An isoleucine on one helix of the target, a Sel1 repeat family protein from Brucellaceae, lies against both the second and third helices of a 94-residue minibinder. All structures and binding effects described here are computed, not measured.

Target sequence: MAQFQSFNHNENPAAQDRILLEIGMKYAIGRDCEIDVIEAHKWLNIAAIRGNQKAERMRNQVAATMSKSELAAALRCAREWMTAH

Starting binder: SEEDLREAKRLLRKIKIVYKATQKQLKEVKKTAEDKEAVEQVMKTVKEVYEKVKKVVKAGGDDALQQVKVLIIVLKSLVLSNGLNPEPLKLFDN

This is the structural model for those sequences.
């Protein structure tokens, strides 16, 4: 997990969901950034909506650490991202 | 708050125990693993999480407890997703 694997040429849907999970984990660890629970929740949520059960469980656990305002921001950002893409 | 920082320090002690147990398990897995490099990557990530917890607690910021709780979630995920013995994770129950 030191870096994302380059599977772009392998457009496997399971691989795309794993990339989203890895982005969420990056923000949860604070790898090369500050820990950001809003970004972590956003990306885990997008992966969970796409069917990734590990991301769903992790999203729910991260949400339990967040204030209501942080959670509202994360949900809004995920919705906006999914609407634009 | 000082109360949150005391709790973060208490969690760090539990995290150290889980970290050591996890690394011991991974060293054993590595001995017979077909892909030893993959096991080494997991070990590096587990170490990264532990080192980050130490930094967060040392800094003592207002978000230290929340950040430690998030890092525990990551550590649990690494243990479970790699098929390691989950028994040490029971230290986080309570």
């Amino acid at each position: 997990m030191a870096q994302f694997q380059s599977f772009n040429h392998n457009e496997n849907p399971a691989a795309q969901d794993r990339i989203l999970l890895e982005i969420g984990m990056k923000y949860a660890i604070g790898r090369d950034c500050e820990i950001d629970v809003i970004e972590a929740h956003k990306w885990l949520n997008i992966a969970a909506i796409r069917g990734n059960q590990k991301a769903e469980r992790m999203r729910n656990q991260v949400a339990a650490t967040m204030s209501k305002s942080e959670l509202a921001a994360a949900l809004r950002c995920a919705r906006e991202w999914m609407t634009a893409h | 708050s000082e109360e949150d920082l005391r709790e973060a320090k208490r969690l760090l002690r539990k995290i150290k125990i889980v970290y050591k147990a996890t690394q011991k398990q991974l060293k054993e897995v590595k001995k017979t693993a077909e892909d030893k490099e993959a096991v080494e990557q997991v070990m590096k990530t587990v170490k990264e999480v532990y080192e980050k917890v130490k930094k967060v607690v040392k800094a003592g910021g207002d978000d230290a407890l929340q950040q430690v709780k998030v890092l525990i979630i990551v550590l649990k995920s690494l243990v479970l997703s790699n098929g390691l013995n989950p028994e040490p994770l029971k230290l986080f129950d309570n």

That isoleucine, target Ile29, meets binder Glu48 and Val49 on helix 2, and Leu71 and Val74 on helix 3. Helix 2 also reaches the target loop carrying Gly30, Arg31 and Ile35, while helix 3 runs along target residues from Lys54 to Glu70. Every change is made in the binder.

## Mutant 1

The predicted effect of tyrosine in place of both Glu48 and Gln67, with asparagine in place of Ile73, is weaker binding. Tyr48 trades a salt bridge with target Arg31 for a backbone hydrogen bond, and Asn73 loses packing against target Met58 and Val62. Either loss could contribute, and the starting design stays.

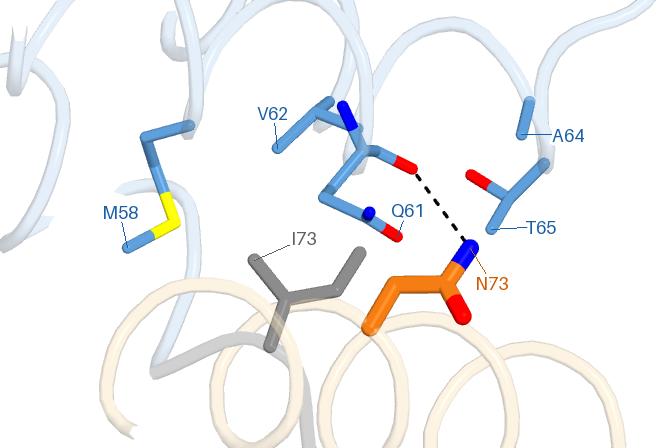
Asparagine (orange) in place of Ile73 (gray), near target Met58, Gln61 and Val62 (blue). Here and below, any dashes link polar atoms that lie close in one sampled model; only those that persist from model to model count as bonds in the text.

## Mutant 2

With methionine in place of Gln23, glutamate in place of Gln41 and arginine in place of Lys52, the mutant is predicted to bind far better than the start. Arg52 keeps lysine's contacts with target Gly30 and Ile35 and adds a hydrogen bond to the target's Ile29 backbone. Its several donors plausibly suit these carbonyls, although the other changes, which make no steady target contact, may also contribute. All three are carried forward.

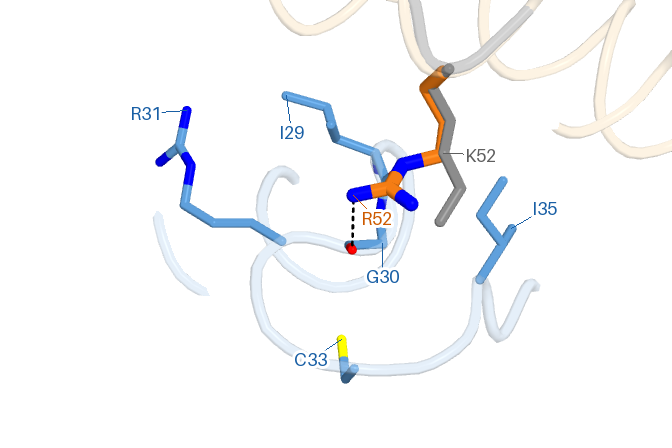
Arginine in place of Lys52, near target Ile29, Gly30 and Ile35.

## Mutant 3

Phenylalanine in place of Ile15 and glutamate in place of Gln25 modify helix 1, and predicted affinity falls sharply. Neither position steadily touches the target, so their contacts do not explain this. Elsewhere, packing on target Met25 and Met58 disappears. Mutant 2 stays.

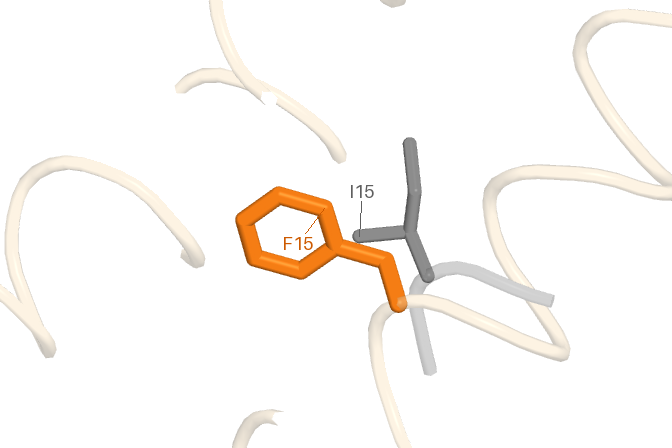
Phenylalanine in place of Ile15, with no target residue nearby.

## Mutant 4

With asparagine in place of Arg52 and glutamine in place of Ser81, binding is expected to weaken greatly. The shorter Asn52 loses target Gly30 and Ile35, while Gln81 leaves target Lys54 for Arg57. The binder shifts, perhaps because two anchors loosen together. Neither change is kept.

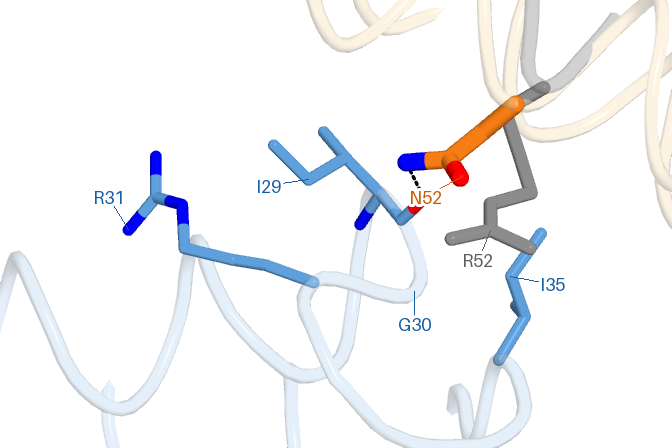
Asparagine in place of Arg52, near target Ile29, Gly30 and Ile35.

## Mutant 5

The predicted effect of leucine in place of Arg52 and valine in place of Ile73 is much weaker binding, with no reliable bound arrangement. Leucine's side chain cannot hydrogen-bond to the target backbone, and valine offers target Gln61 and Val62 less surface. Both are dropped.

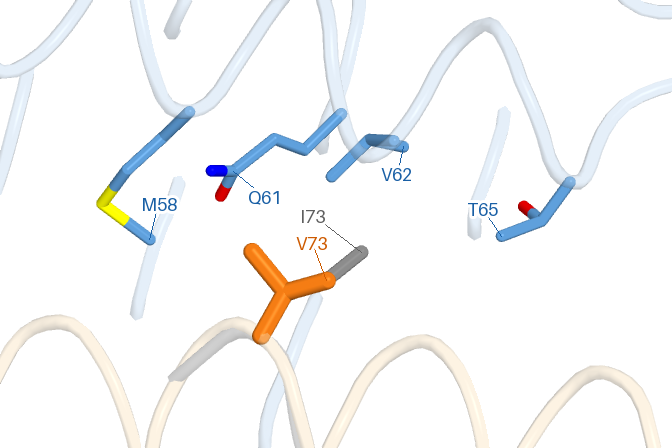
Valine in place of Ile73, overlaid on the earlier pose near target Gln61 and Val62.

## Mutant 6

The mutant with aspartate in place of Glu48 and proline in place of Arg52 looks, in the model, far worse than the best design so far. Its placement is uncertain. Proline may disrupt helix 2, and aspartate may reach target Arg31 less easily. Neither is retained.

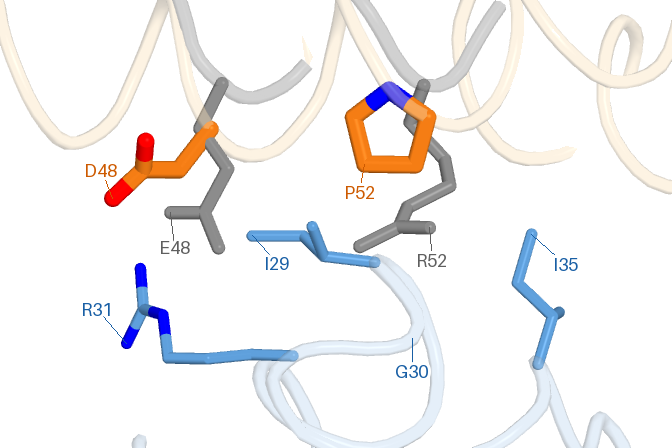
Binder Asp48 and Pro52, overlaid on the earlier pose near target Ile29 and Arg31.

## Mutant 7

Tyrosine in place of Gln66 and isoleucine in place of Leu71 modify helix 3, and computed affinity drops steeply. No dependable complex emerges. Gln66 normally hydrogen-bonds to target Glu70 and the Thr65 backbone, an arrangement a bulky ring may not reproduce. Mutant 2 stands.

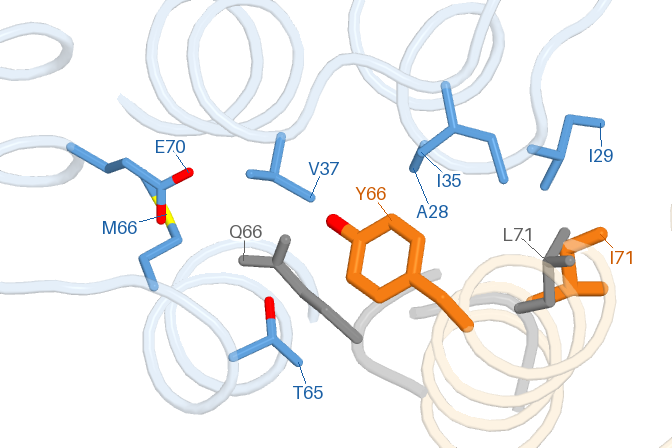
Binder Tyr66 and Ile71, with target Ile29, Ile35, Thr65 and Glu70.

## Mutant 8

With glutamate in place of Arg52 and isoleucine in place of Gln67, modelled binding weakens severely, leaving the docking unresolved. Both original residues rest against target Ile35. Charged glutamate cannot donate hydrogen bonds to the nearby carbonyls, a possible cause. The pair is discarded.

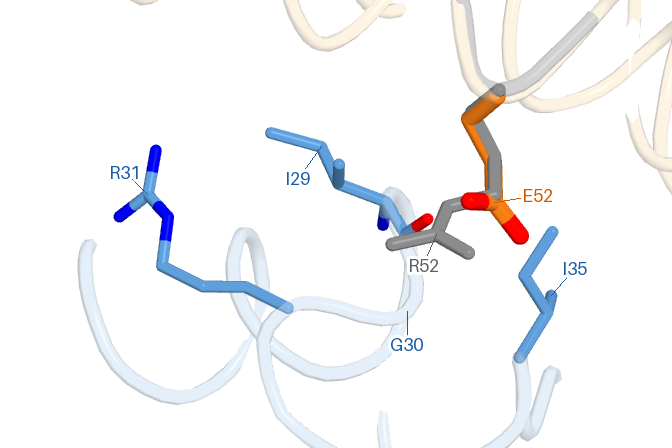
Glutamate in place of Arg52, overlaid on the earlier pose near target Ile29 and Gly30.

## Mutant 9

Tyrosine in place of Ile73, glutamate in place of Ser77 and isoleucine in place of Ser81 are together predicted to give far weaker binding. These positions lose target Val62, Met58 and Lys54, respectively. A new salt bridge from Glu77 to target Arg57 and contacts near the target's N-terminus apparently fail to compensate. None is kept.

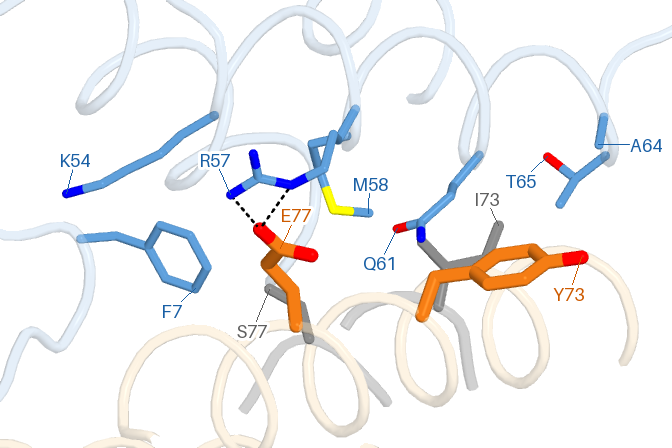
Binder Tyr73 and Glu77, near target Phe7, Arg57, Gln61 and Thr65.

## Mutant 10

With leucine in place of Val56 and phenylalanine in place of Gln66, the mutant is predicted to be a much poorer binder and cannot be placed reliably. Val56 only grazes target Ile35, so losing Gln66's hydrogen bonds seems the likelier cause. Mutant 2 remains.

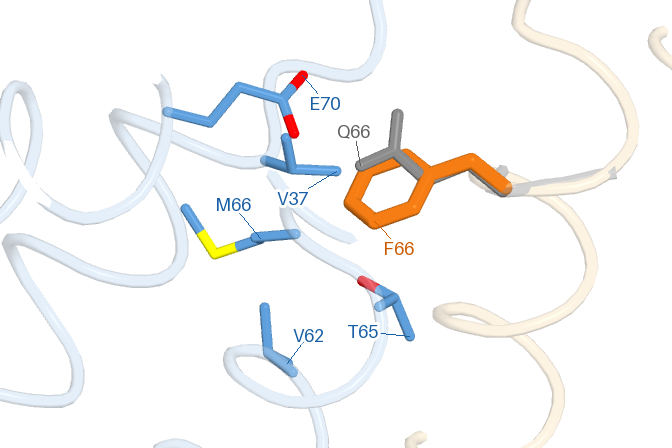
Phenylalanine in place of Gln66, overlaid on the earlier pose near target Thr65 and Glu70.

## Mutant 11

The binder takes leucine in place of Gln67 and phenylalanine in place of Leu71, and its expected affinity falls sharply. Both original residues pack against target Ile35, where a ring may be too large, but no trustworthy structure supports this. Both changes are dropped.

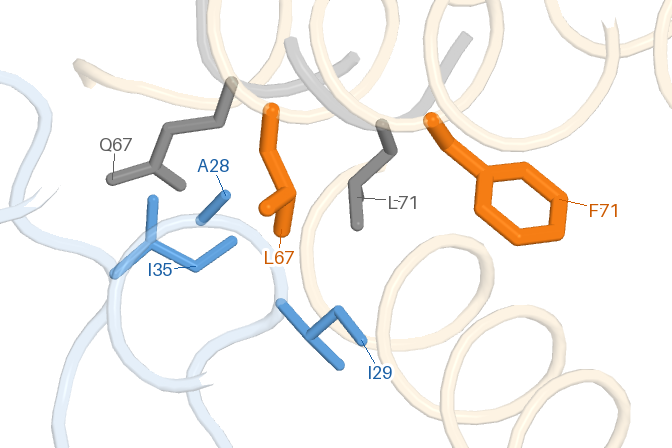
Binder Leu67 and Phe71, overlaid on the earlier pose near target Ile29 and Ile35.

## Mutant 12

With arginine in place of Leu71 and leucine in place of Ile73, binding is predicted to weaken greatly, without a clear geometry. Arginine would bring charge against the hydrophobic target Ile29 and Ile35, while leucine may fit target Val62 differently. Neither is adopted.

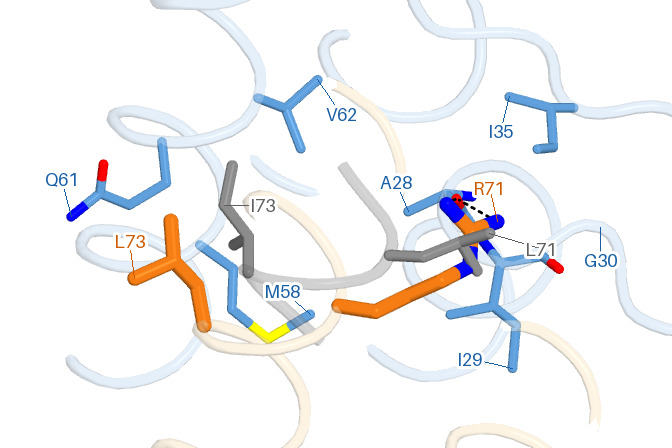
Binder Arg71 and Leu73, with target Ile29, Ile35, Gln61 and Val62.

## Mutant 13

The predicted effect of phenylalanine in place of Ile15 and aspartate in place of Ser81 is stronger binding. Ser81's hydrogen bond to target Lys54 becomes a salt bridge, with packing preserved. Phe15 makes no steady target contact and also appears in mutant 3, so the charge pair is the more plausible cause, though it is not tested alone. Both changes are carried forward.

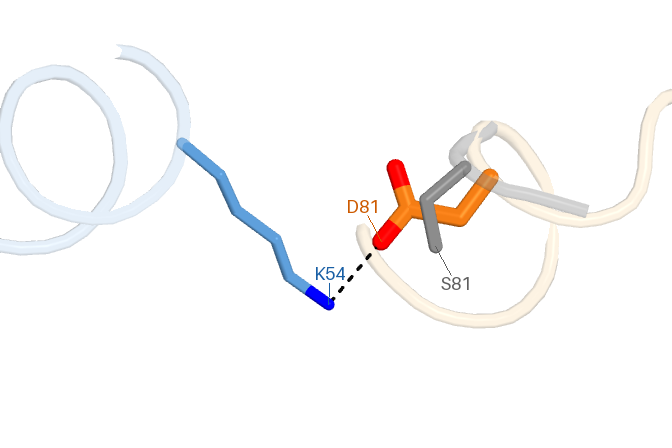
Aspartate in place of Ser81, beside target Lys54.

## Mutant 14

The mutant with lysine in place of both Thr45 and Leu71, and alanine in place of Gln67, is modelled as far worse than the best design so far. Its orientation is undetermined. Lys71 and Ala67 probably erode packing around target Ile35, and Lys45 may repel target Arg31. Mutant 13 stays.

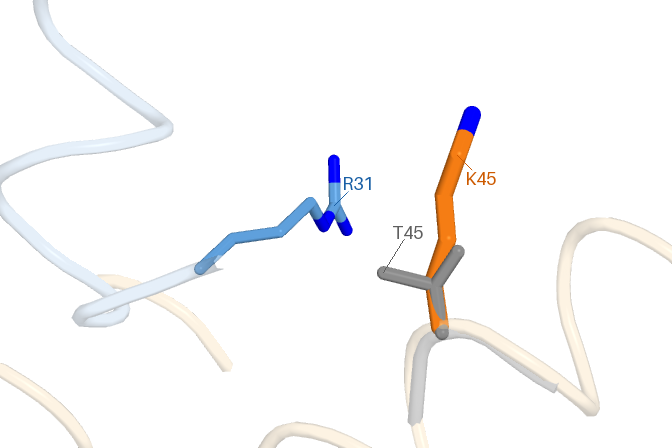
Lysine in place of Thr45, overlaid on the earlier pose near target Arg31.

## Mutant 15

Helix 3 takes valine in place of Ile73, glutamate in place of Val74 and histidine in place of Asp81, and predicted affinity plunges. No convincing complex forms. Glu74 would put charge against target Met25 and Ile29, and His81 would forfeit the salt bridge to target Lys54. All are discarded.

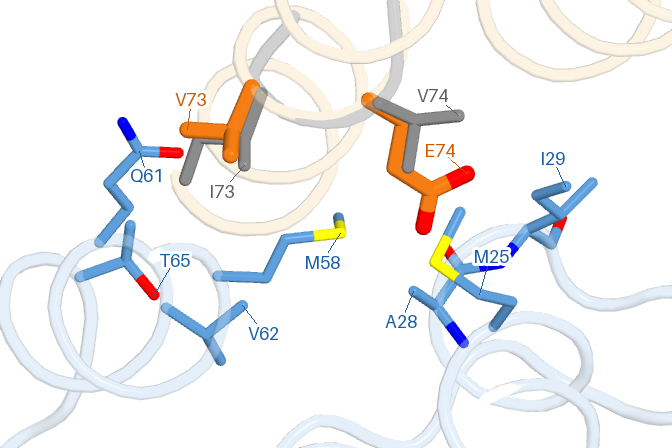
Binder Val73 and Glu74, overlaid on the earlier pose near target Met25, Ile29 and Val62.

## Mutant 16

With lysine in place of both Glu48 and Arg52, and methionine in place of Gln66, binding is expected to weaken severely, with no settled placement. Lys48 would face the like-charged target Arg31, while the other changes probably cost hydrogen bonds to target Ile29, Thr65 and Glu70. None is retained.

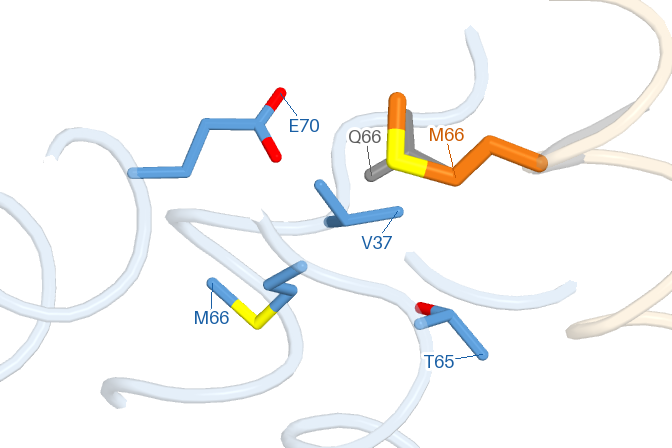
Methionine in place of Gln66, overlaid on the earlier pose near target Thr65 and Glu70.

## Mutant 17

The expected effect of asparagine in place of Arg52 and isoleucine in place of Leu71 is binding of about the same strength. Asn52 keeps only the backbone hydrogen bond to target Ile29, and Ile71 only the packing on target Ile35. The contacts do not explain this tolerance, which suggests that mutants 4 and 7 suffer from their other changes or from lacking Asp81. Neither change is kept.

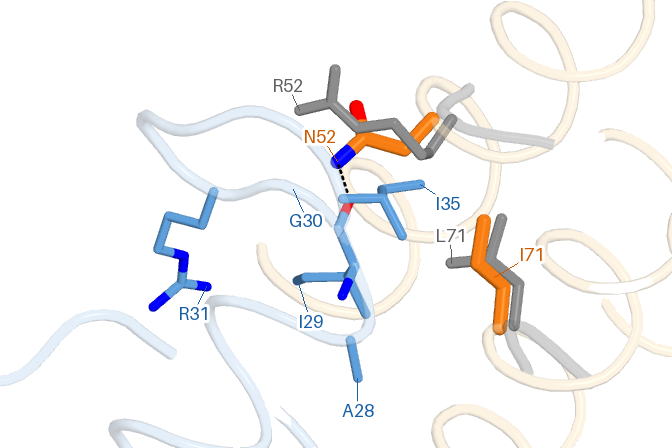
Binder Asn52 and Ile71, near target Ile29, Gly30 and Ile35.

## The resulting design

Mutant 13 is the best overall and is predicted to bind far better than the start, through a confidently modelled interface. It carries Phe15, Met23, Glu41, Arg52 and Asp81.

Final sequence: SEEDLREAKRLLRKFKIVYKATMKQLKEVKKTAEDKEAVEEVMKTVKEVYERVKKVVKAGGDDALQQVKVLIIVLKSLVLDNGLNPEPLKLFDN

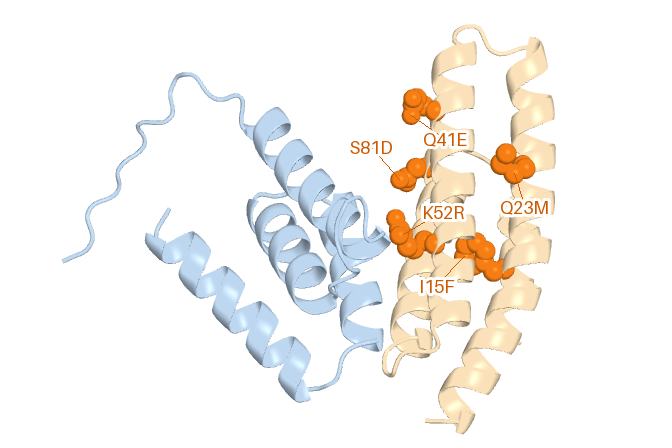
The final complex, with the target pale blue, the binder pale orange and side chains that differ from the start as orange spheres.

The predictions favor an aliphatic core. Binder Val49, Leu71 and Val74 surround target Ile29, binder Val70 covers target Ala28 and Thr65, and binder Ile73 meets target Gln61 and Val62. Alongside, binder Gln67 rests on target Ile35, and the small Ser77 on target Met58.

Around this core, they favor matched polar groups: glutamate at binder position 48 for target Arg31, aspartate at 81 for target Lys54, and glutamine at 66 for target Thr65 and Glu70. Position 52 appears to need a hydrogen-bond donor for the target backbone at Ile29 and Gly30. Arginine reaches both, although asparagine is tolerated in one combination.

The predictions argue against charge at binder positions 71 and 74, aromatic or nonpolar replacements for Gln66, replacing Glu48 or Ile73, and leucine, proline or glutamate at 52. Because every mutant combines changes, each of these preferences remains an inference.